# Tuning a minibinder against cellulose synthase

The target is cellulose synthase from Burkholderiales, possibly a single domain of it.

Target sequence: MESIIQILKLNDLKSGVSRKTGNPYEMQDAECLLLKEDGSIDQVGVLQVPKSLRDKALPGVYTGSFALHSNFASRRIEAVLTDLTPVPPGTYGTPKAPNPAKQA

Starting binder: SLRRKSAREARRFLRRFLRAAGYNPKDFDLDGISDQTIRNIPILFGIAADDEKLWNIVIRTYLRSPKKYIRRLIRVIGKHRKLFKRFLREFANQ

Predicted complex (target, then binder):
Amino acid sequence: MESIIQILKLNDLKSGVSRKTGNPYEMQDAECLLLKEDGSIDQVGVLQVPKSLRDKALPGVYTGSFALHSNFASRRIEAVLTDLTPVPPGTYGTPKAPNPAKQA
Amino acid sequence: SLRRKSAREARRFLRRFLRAAGYNPKDFDLDGISDQTIRNIPILFGIAADDEKLWNIVIRTYLRSPKKYIRRLIRVIGKHRKLFKRFLREFANQ
Repeated sequence: MESIIQILKLNDLKSGVSRKTGNPYEMQDAECLLLKEDGSIDQVGVLQVPKSLRDKALPGVYTGSFALHSNFASRRIEAVLTDLTPVPPGTYGTPKAPNPAKQA
Repeated sequence: SLRRKSAREARRFLRRFLRAAGYNPKDFDLDGISDQTIRNIPILFGIAADDEKLWNIVIRTYLRSPKKYIRRLIRVIGKHRKLFKRFLREFANQ
């Protein structure tokens, strides 16, 4: 399943012990917006960024691909980010691509 | 924490800020803004409080709203950044 997300910033890698579960964790999350088709904000939240995507999770607007997974510690079924694809320039409030003739 | 504030608390906070900035809060239709949107405003600007580039991104993103009263509120926040940051610090610590 897919959603349009804007990554505002990738938070520092965190390691520690969950105050709710007592389990150690080593995760990195991103402050994100879920966007409507017109590029306005629908929802605000955080997404865990899997290790495989940390190099792709720069600030910007993406089509995010998600899978449902059961969180072991909370027993909640959560959406987990599986891929990030930059949106075409000029969509969802993003600037249009520069004129190709002006880029070397 | 700003994430634990209710919509009622967030509306009161915005009214206090608007009055301090010299505006009448009734001109901003804060009751017409959804609870979710009202709660998110201090959360987002709190995330961006110490990062000028991120602050400007949040401002520009809100200005994409089709709703005139959202854009008007956000322009006032942008114009009074230092005051709003002071109010955010106080609000976060309540």

All structures and binding effects here are computed, and none has been tested experimentally.

## 1. What does R64Y do?

Result: The calculation strongly disfavors it. In the starting binder, Arg64 on helix 3 hydrogen-bonds to the target's Gln6 and Gly39 backbone. With tyrosine, the binder cannot be placed reliably, perhaps because a rigid, neutral ring cannot reproduce arginine's flexible, charged reach.

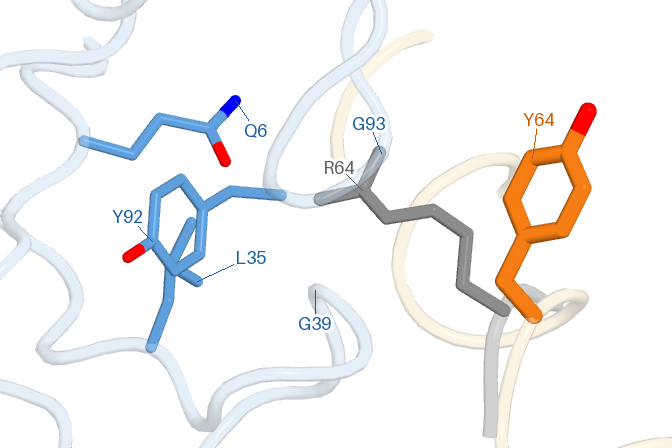
R64Y, overlaid on the earlier design's pose near Gln6 and Gly39, with the old side chain gray, the new one orange and target residues blue. Only one of the repeated predictions is pictured each time, with dashes for its possible hydrogen bonds; a bond that most other predictions lack is treated as absent in the text.

## 2. How do L44V and R60H fare together?

Result: The predicted effect is positive, and both are carried forward. On binder helix 2, Val44 keeps leucine's contacts with the target's Leu33 and Val44. The binder's Ile43 now reaches target Val44, and its Ile47 reaches Leu8. The smaller side chain may let the helix settle closer. Neither arginine nor histidine at binder position 60 steadily touches the target, but the credit cannot be divided.

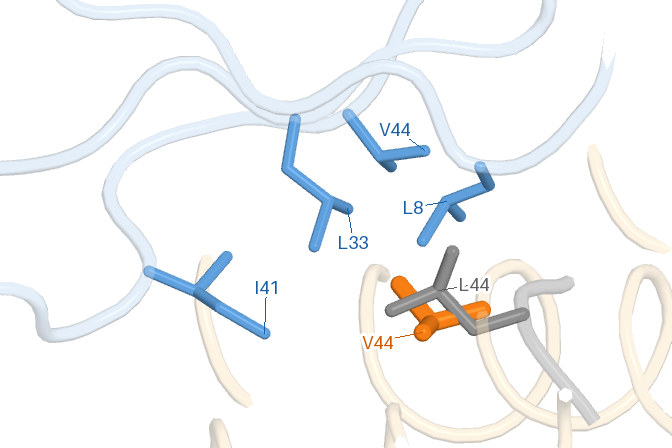
L44V beside the target's Leu33 and Val44.

## 3. What happens with Y62H?

Result: The predicted effect is strongly negative. Tyr62, on binder helix 3, rests against the target's Ile41, and histidine leaves the binding pose uncertain. A smaller, more polar ring probably covers that hydrophobic side chain less well.

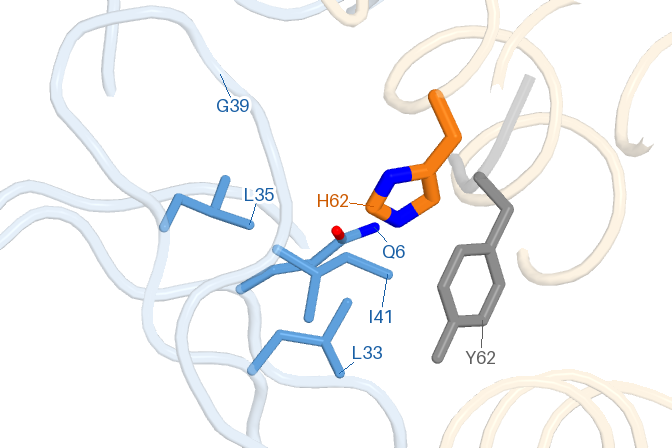
Y62H near the target's Ile41 and Leu33.

## 4. What about V44S?

Result: Serine is heavily disfavored. The binder's Val44 sits against the target's Leu33 and Val44, whereas the serine variant yields no dependable complex. This patch seems to need a nonpolar partner, a role that a small hydroxyl-bearing side chain fills poorly.

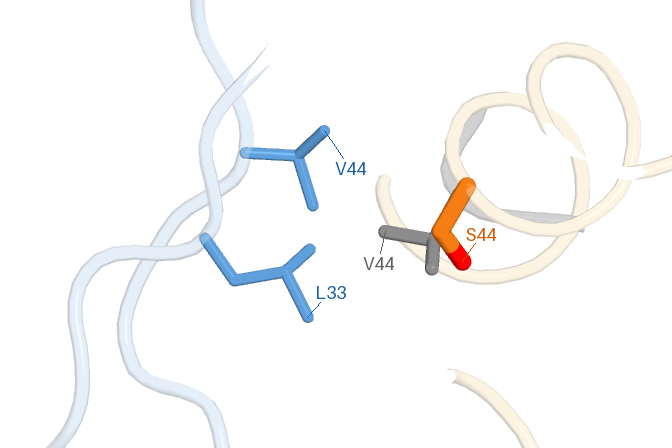
V44S facing the target's Leu33 and Val44.

## 5. How does T61R affect the binder?

Result: The calculation favors it, and it joins the best design so far. On helix 3, Thr61 touched only the target's Ile41. Arg61 lies along Leu33, Leu35 and Ile41 and hydrogen-bonds to Gln6, Thr94 and the backbones of Gly39 and Tyr92. Its hydrocarbon stem and polar tip appear well matched to this mixed surface.

The binder's Arg64 also gains a hydrogen bond to the target's Asp38 backbone. Helix 2 gives up some contacts: Gln36 with the target's Asp42 backbone, Ile43 with target Val44, and binder Val44 with Leu33.

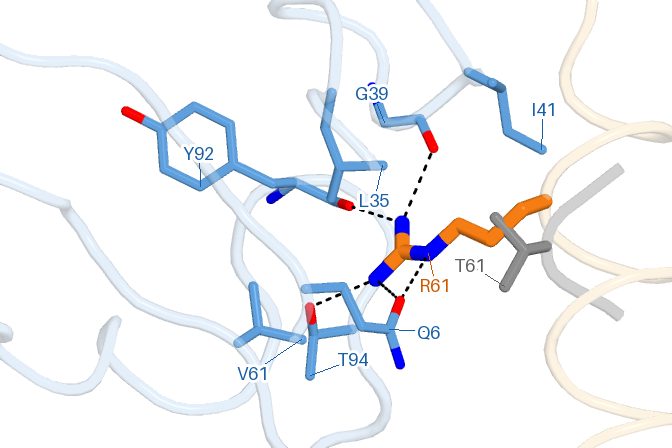
T61R among the target's Gln6, Leu35, Ile41, Tyr92 and Thr94.

## 6. What comes of pairing N40R with R64Q?

Result: The pair is disfavored. On binder helix 2, Arg40 keeps asparagine's contact with target Val44, adding Gln43 and a hydrogen bond to the Asp42 backbone. The binder's Gln64 stays against the target's Gly39 and Ser40 but loses Gly93 and the Asp38 backbone bond. Those losses may outweigh the gains, though either mutation could be responsible.

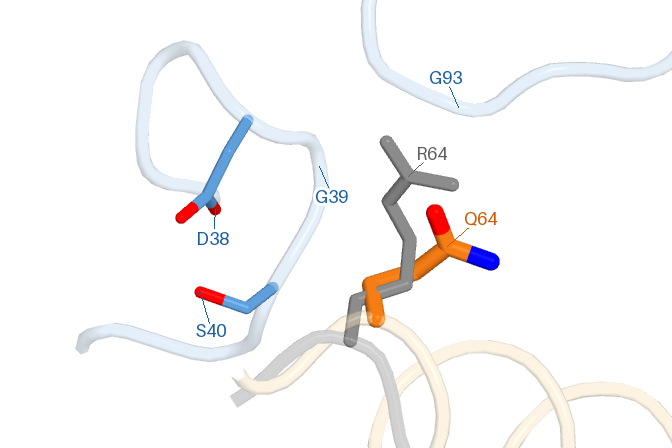
R64Q beside the target's Asp38, Gly39, Ser40 and Gly93.

## 7. What is the effect of R64K?

Result: The predicted effect is about neutral, so arginine stays. The binder's Lys64 keeps the contacts with target Gly39, Ser40 and Gly93 without the hydrogen bond to the Asp38 backbone. Length and positive charge may matter more here than that bond.

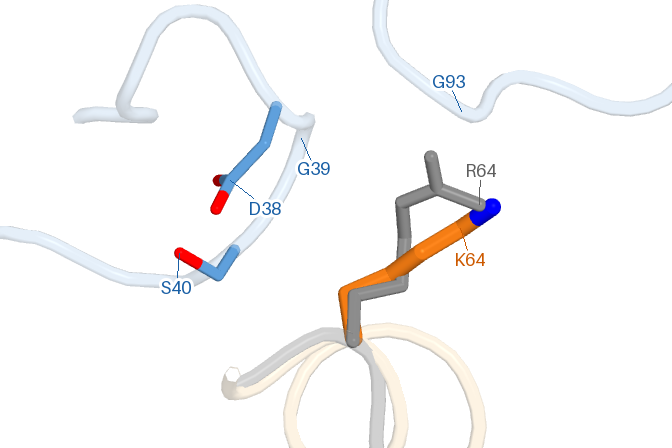
R64K near the target's Asp38, Gly39, Ser40 and Gly93.

## 8. How does I47E fare?

Result: It is strongly disfavored. Ile47, on binder helix 2, leans against the target's Lys9 and Glu31. Glutamate forms a salt bridge with Lys9 but also brings its negative charge close to Glu31. Repulsion and the loss of a hydrophobic side chain probably cost more than the bridge returns.

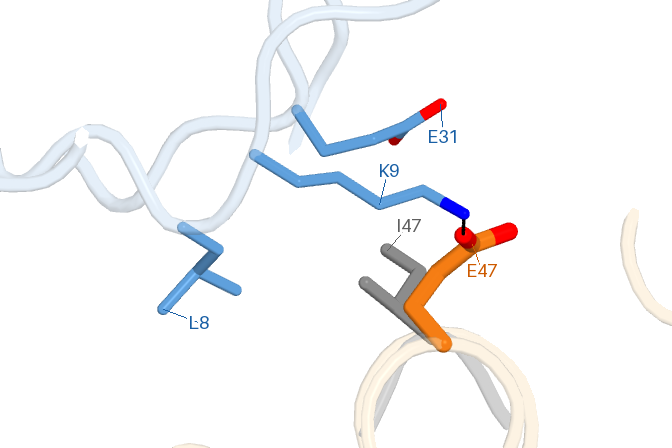
I47E with the target's Leu8, Lys9 and Glu31.

## 9. What does L54V do?

Result: The calculation shows little change, and leucine is retained. Either residue on binder helix 3 contacts the target's Leu8, suggesting some latitude in hydrophobic size. Helix 2 picks up contacts with the target's Leu8, Leu33 and Val44, without a clear benefit.

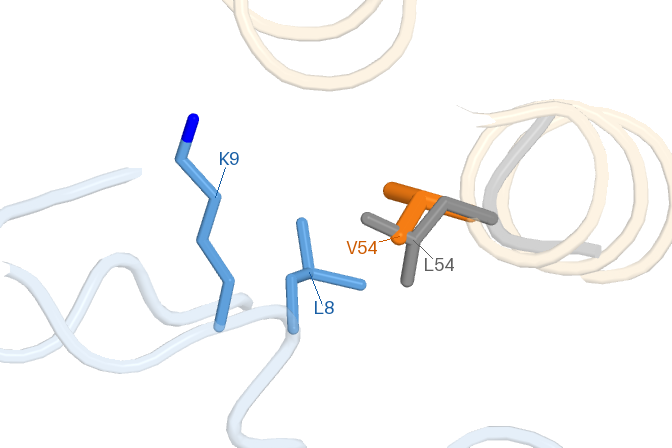
L54V next to the target's Leu8 and Lys9.

## 10. What happens with R61K?

Result: The predicted effect is large and negative. The binder's Lys61 still touches target Leu35 and Ile41 and bonds to Gln6 and the Tyr92 backbone. It loses Leu33 and the bonds to Thr94 and the Gly39 backbone, while binder Arg64 slips off Gly39 and Ser40. Charge alone seems insufficient: arginine's broad guanidinium group can serve more partners at once.

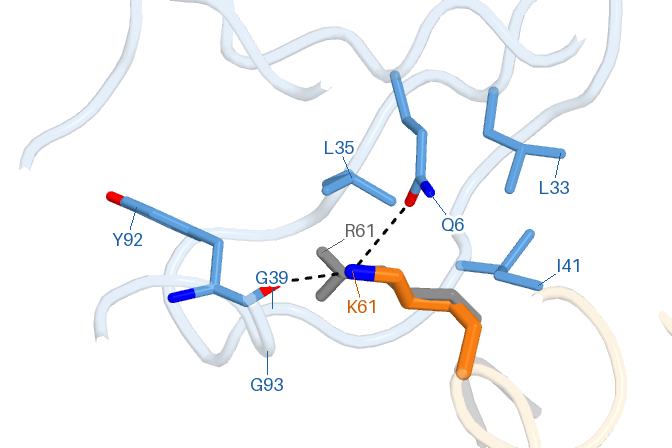
R61K among the target's Gln6, Leu33, Gly39 and Tyr92.

## 11. And R61H?

Result: Histidine is sharply disfavored. The binder's His61 keeps target Leu35 and Ile41, along with bonds to Gln6 and the Gly39 backbone. Leu33, Tyr92 and Thr94 drop away, probably because the shorter side chain cannot span the site.

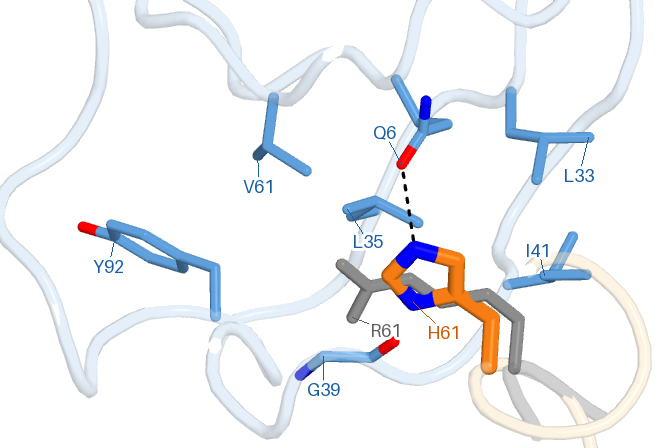
R61H near the target's Gln6, Leu35, Gly39 and Ile41.

## 12. How do I57M and R61Y perform together?

Result: The calculation weighs heavily against them. Ile57, on binder helix 3, only grazes the target's Gln6 and Leu8, while Arg61 holds an extensive hydrogen-bond network. The variant has no trustworthy pose. Losing arginine is the likelier cause, although methionine's effect is not isolated.

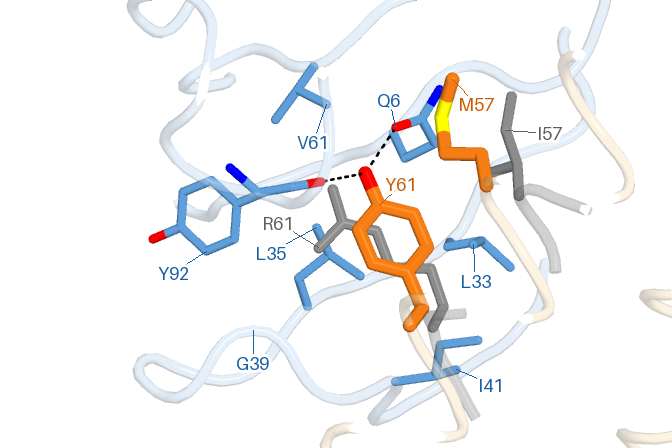
R61Y and I57M near the target's Gln6, Leu35 and Ile41.

## 13. What about I47F with R61V?

Result: This combination has a strongly negative predicted effect. The binder's Phe47 keeps target Glu31 but loses Lys9. Its Val61 touches only Ile41 and has no side-chain hydrogen-bond donor, and its Arg64 loses Gly93. Removing Arg61 could explain the drop, so phenylalanine cannot be judged separately.

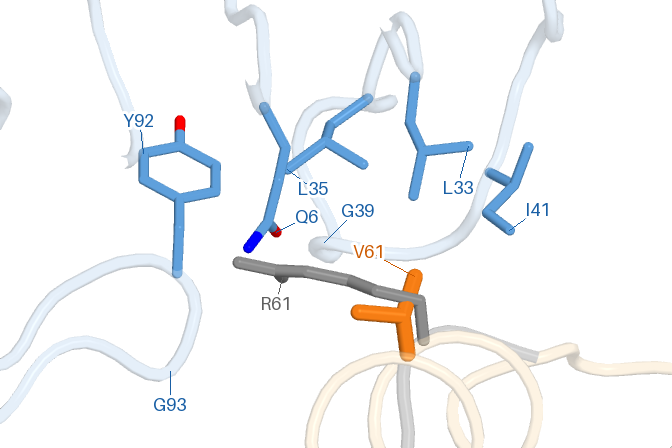
R61V with the target's Gln6, Ile41 and Tyr92.

## 14. How does R64D affect the binder?

Result: It is disfavored. The binder's Asp64 merely brushes target Gly93, giving up Asp38, Gly39 and Ser40. Binder Arg61 also loses its bond to Thr94, and Ile47 its contact with Lys9. A short, acidic side chain seems poorly suited to a loop that already carries Asp38.

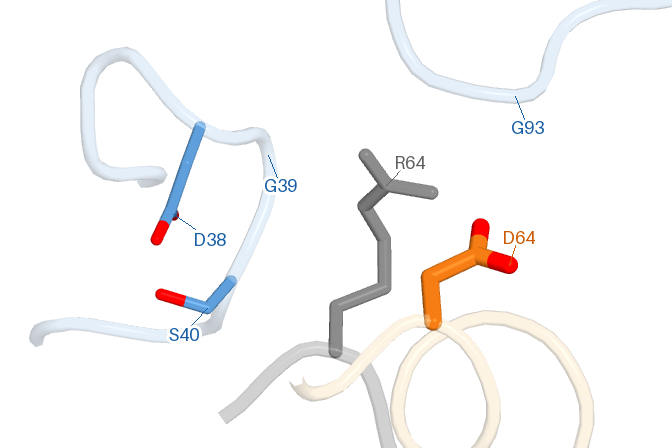
R64D near the target's Asp38, Gly39, Ser40 and Gly93.

## 15. What do R61E and P66R do together?

Result: They are strongly disfavored. Pro66, in a binder loop, only skims the target's Asp38 and Ser40, and the variant's placement is too uncertain to read new contacts. Glutamate at 61 cannot donate arginine's hydrogen bonds to backbone carbonyls, a plausible cause, though removing proline may also disturb the loop.

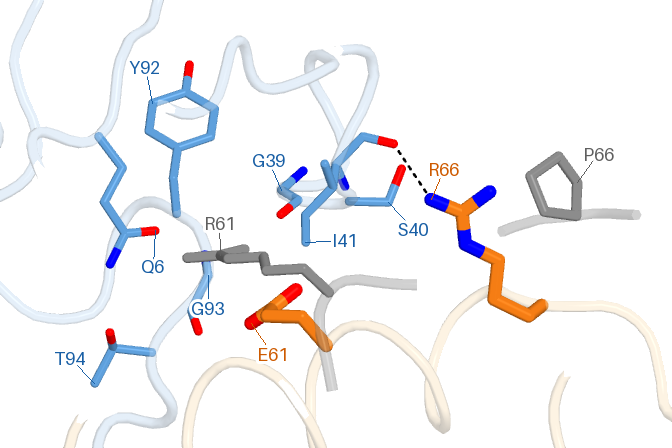
R61E and P66R with the target's Gln6, Gly39, Ser40 and Thr94.

## 16. What comes of V44M plus L54H?

Result: The predicted effect is steeply negative. The binder's Met44 keeps target Val44 and adds Leu33, while its His54 stays against Leu8 and bonds to that residue's backbone. Binder Arg61, however, loses its bond to Thr94. The contacts do not readily explain so large a drop, and neither mutation can be singled out.

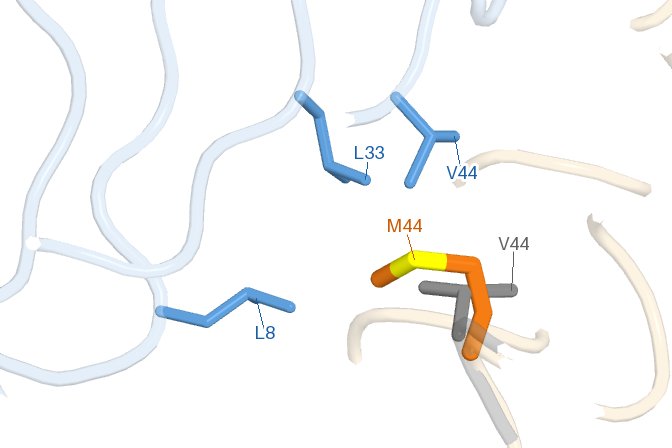
V44M beside the target's Leu8, Leu33 and Val44.

## 17. What does I43V do?

Result: The prediction is essentially unchanged, and isoleucine stays. Both side chains on binder helix 2 make only glancing contact with the target's Val44, so trimming a carbon probably removes little.

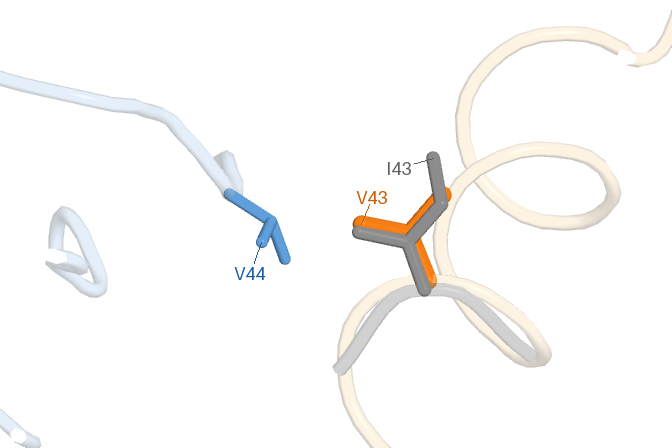
I43V near the target's Val44.

## 18. How does N40D fare?

Result: The calculation favors it, and it is kept. The binder's Asp40 retains asparagine's contact with target Val44 and adds a hydrogen bond to its backbone. Binder Gln36 now meets the target's Gln43. A carboxylate is a good acceptor for a backbone NH, which may help anchor helix 2 to this strand.

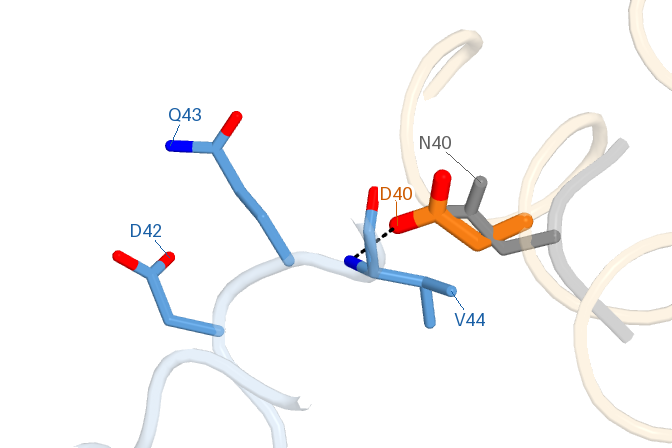
N40D alongside the target's Asp42, Gln43 and Val44.

## What this target wants from a binder

The best design overall carries N40D, L44V, R60H and T61R. It is strongly favored over the start, with a confidently predicted interface.

Final binder: SLRRKSAREARRFLRRFLRAAGYNPKDFDLDGISDQTIRDIPIVFGIAADDEKLWNIVIHRYLRSPKKYIRRLIRVIGKHRKLFKRFLREFANQ

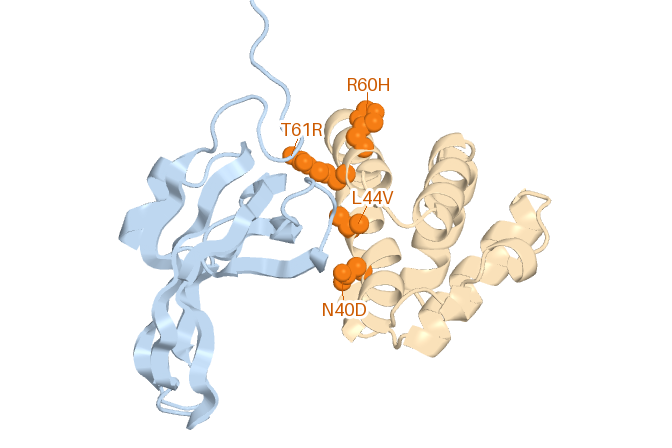
The final complex, with the target pale blue, the binder pale orange and side chains that differ from the start as orange spheres.

Above all, the predictions favor arginine at binder position 61, lying across the target's Leu33, Leu35 and Ile41 while bonding to Gln6, Gly39, Tyr92 and Thr94. Even lysine is a poor substitute. Nearby, they favor tyrosine at 62 against Ile41, and a long, positive residue at 64, arginine or lysine, along the Asp38 to Ser40 loop.

Elsewhere they favor aliphatic binder side chains: valine at 44 against target Val44, isoleucine at 47 beside Glu31, and leucine or valine at 54 against Leu8. Aspartate at 40 adds a backbone hydrogen bond. The binder's Arg3 forms a salt bridge with target Glu31 in both the starting and final models, though its importance is untested.

The calculations argue against replacing Arg61, putting serine at 44 or histidine at 62, using tyrosine or aspartate at 64, and placing an acid at 47 beside the target's Glu31.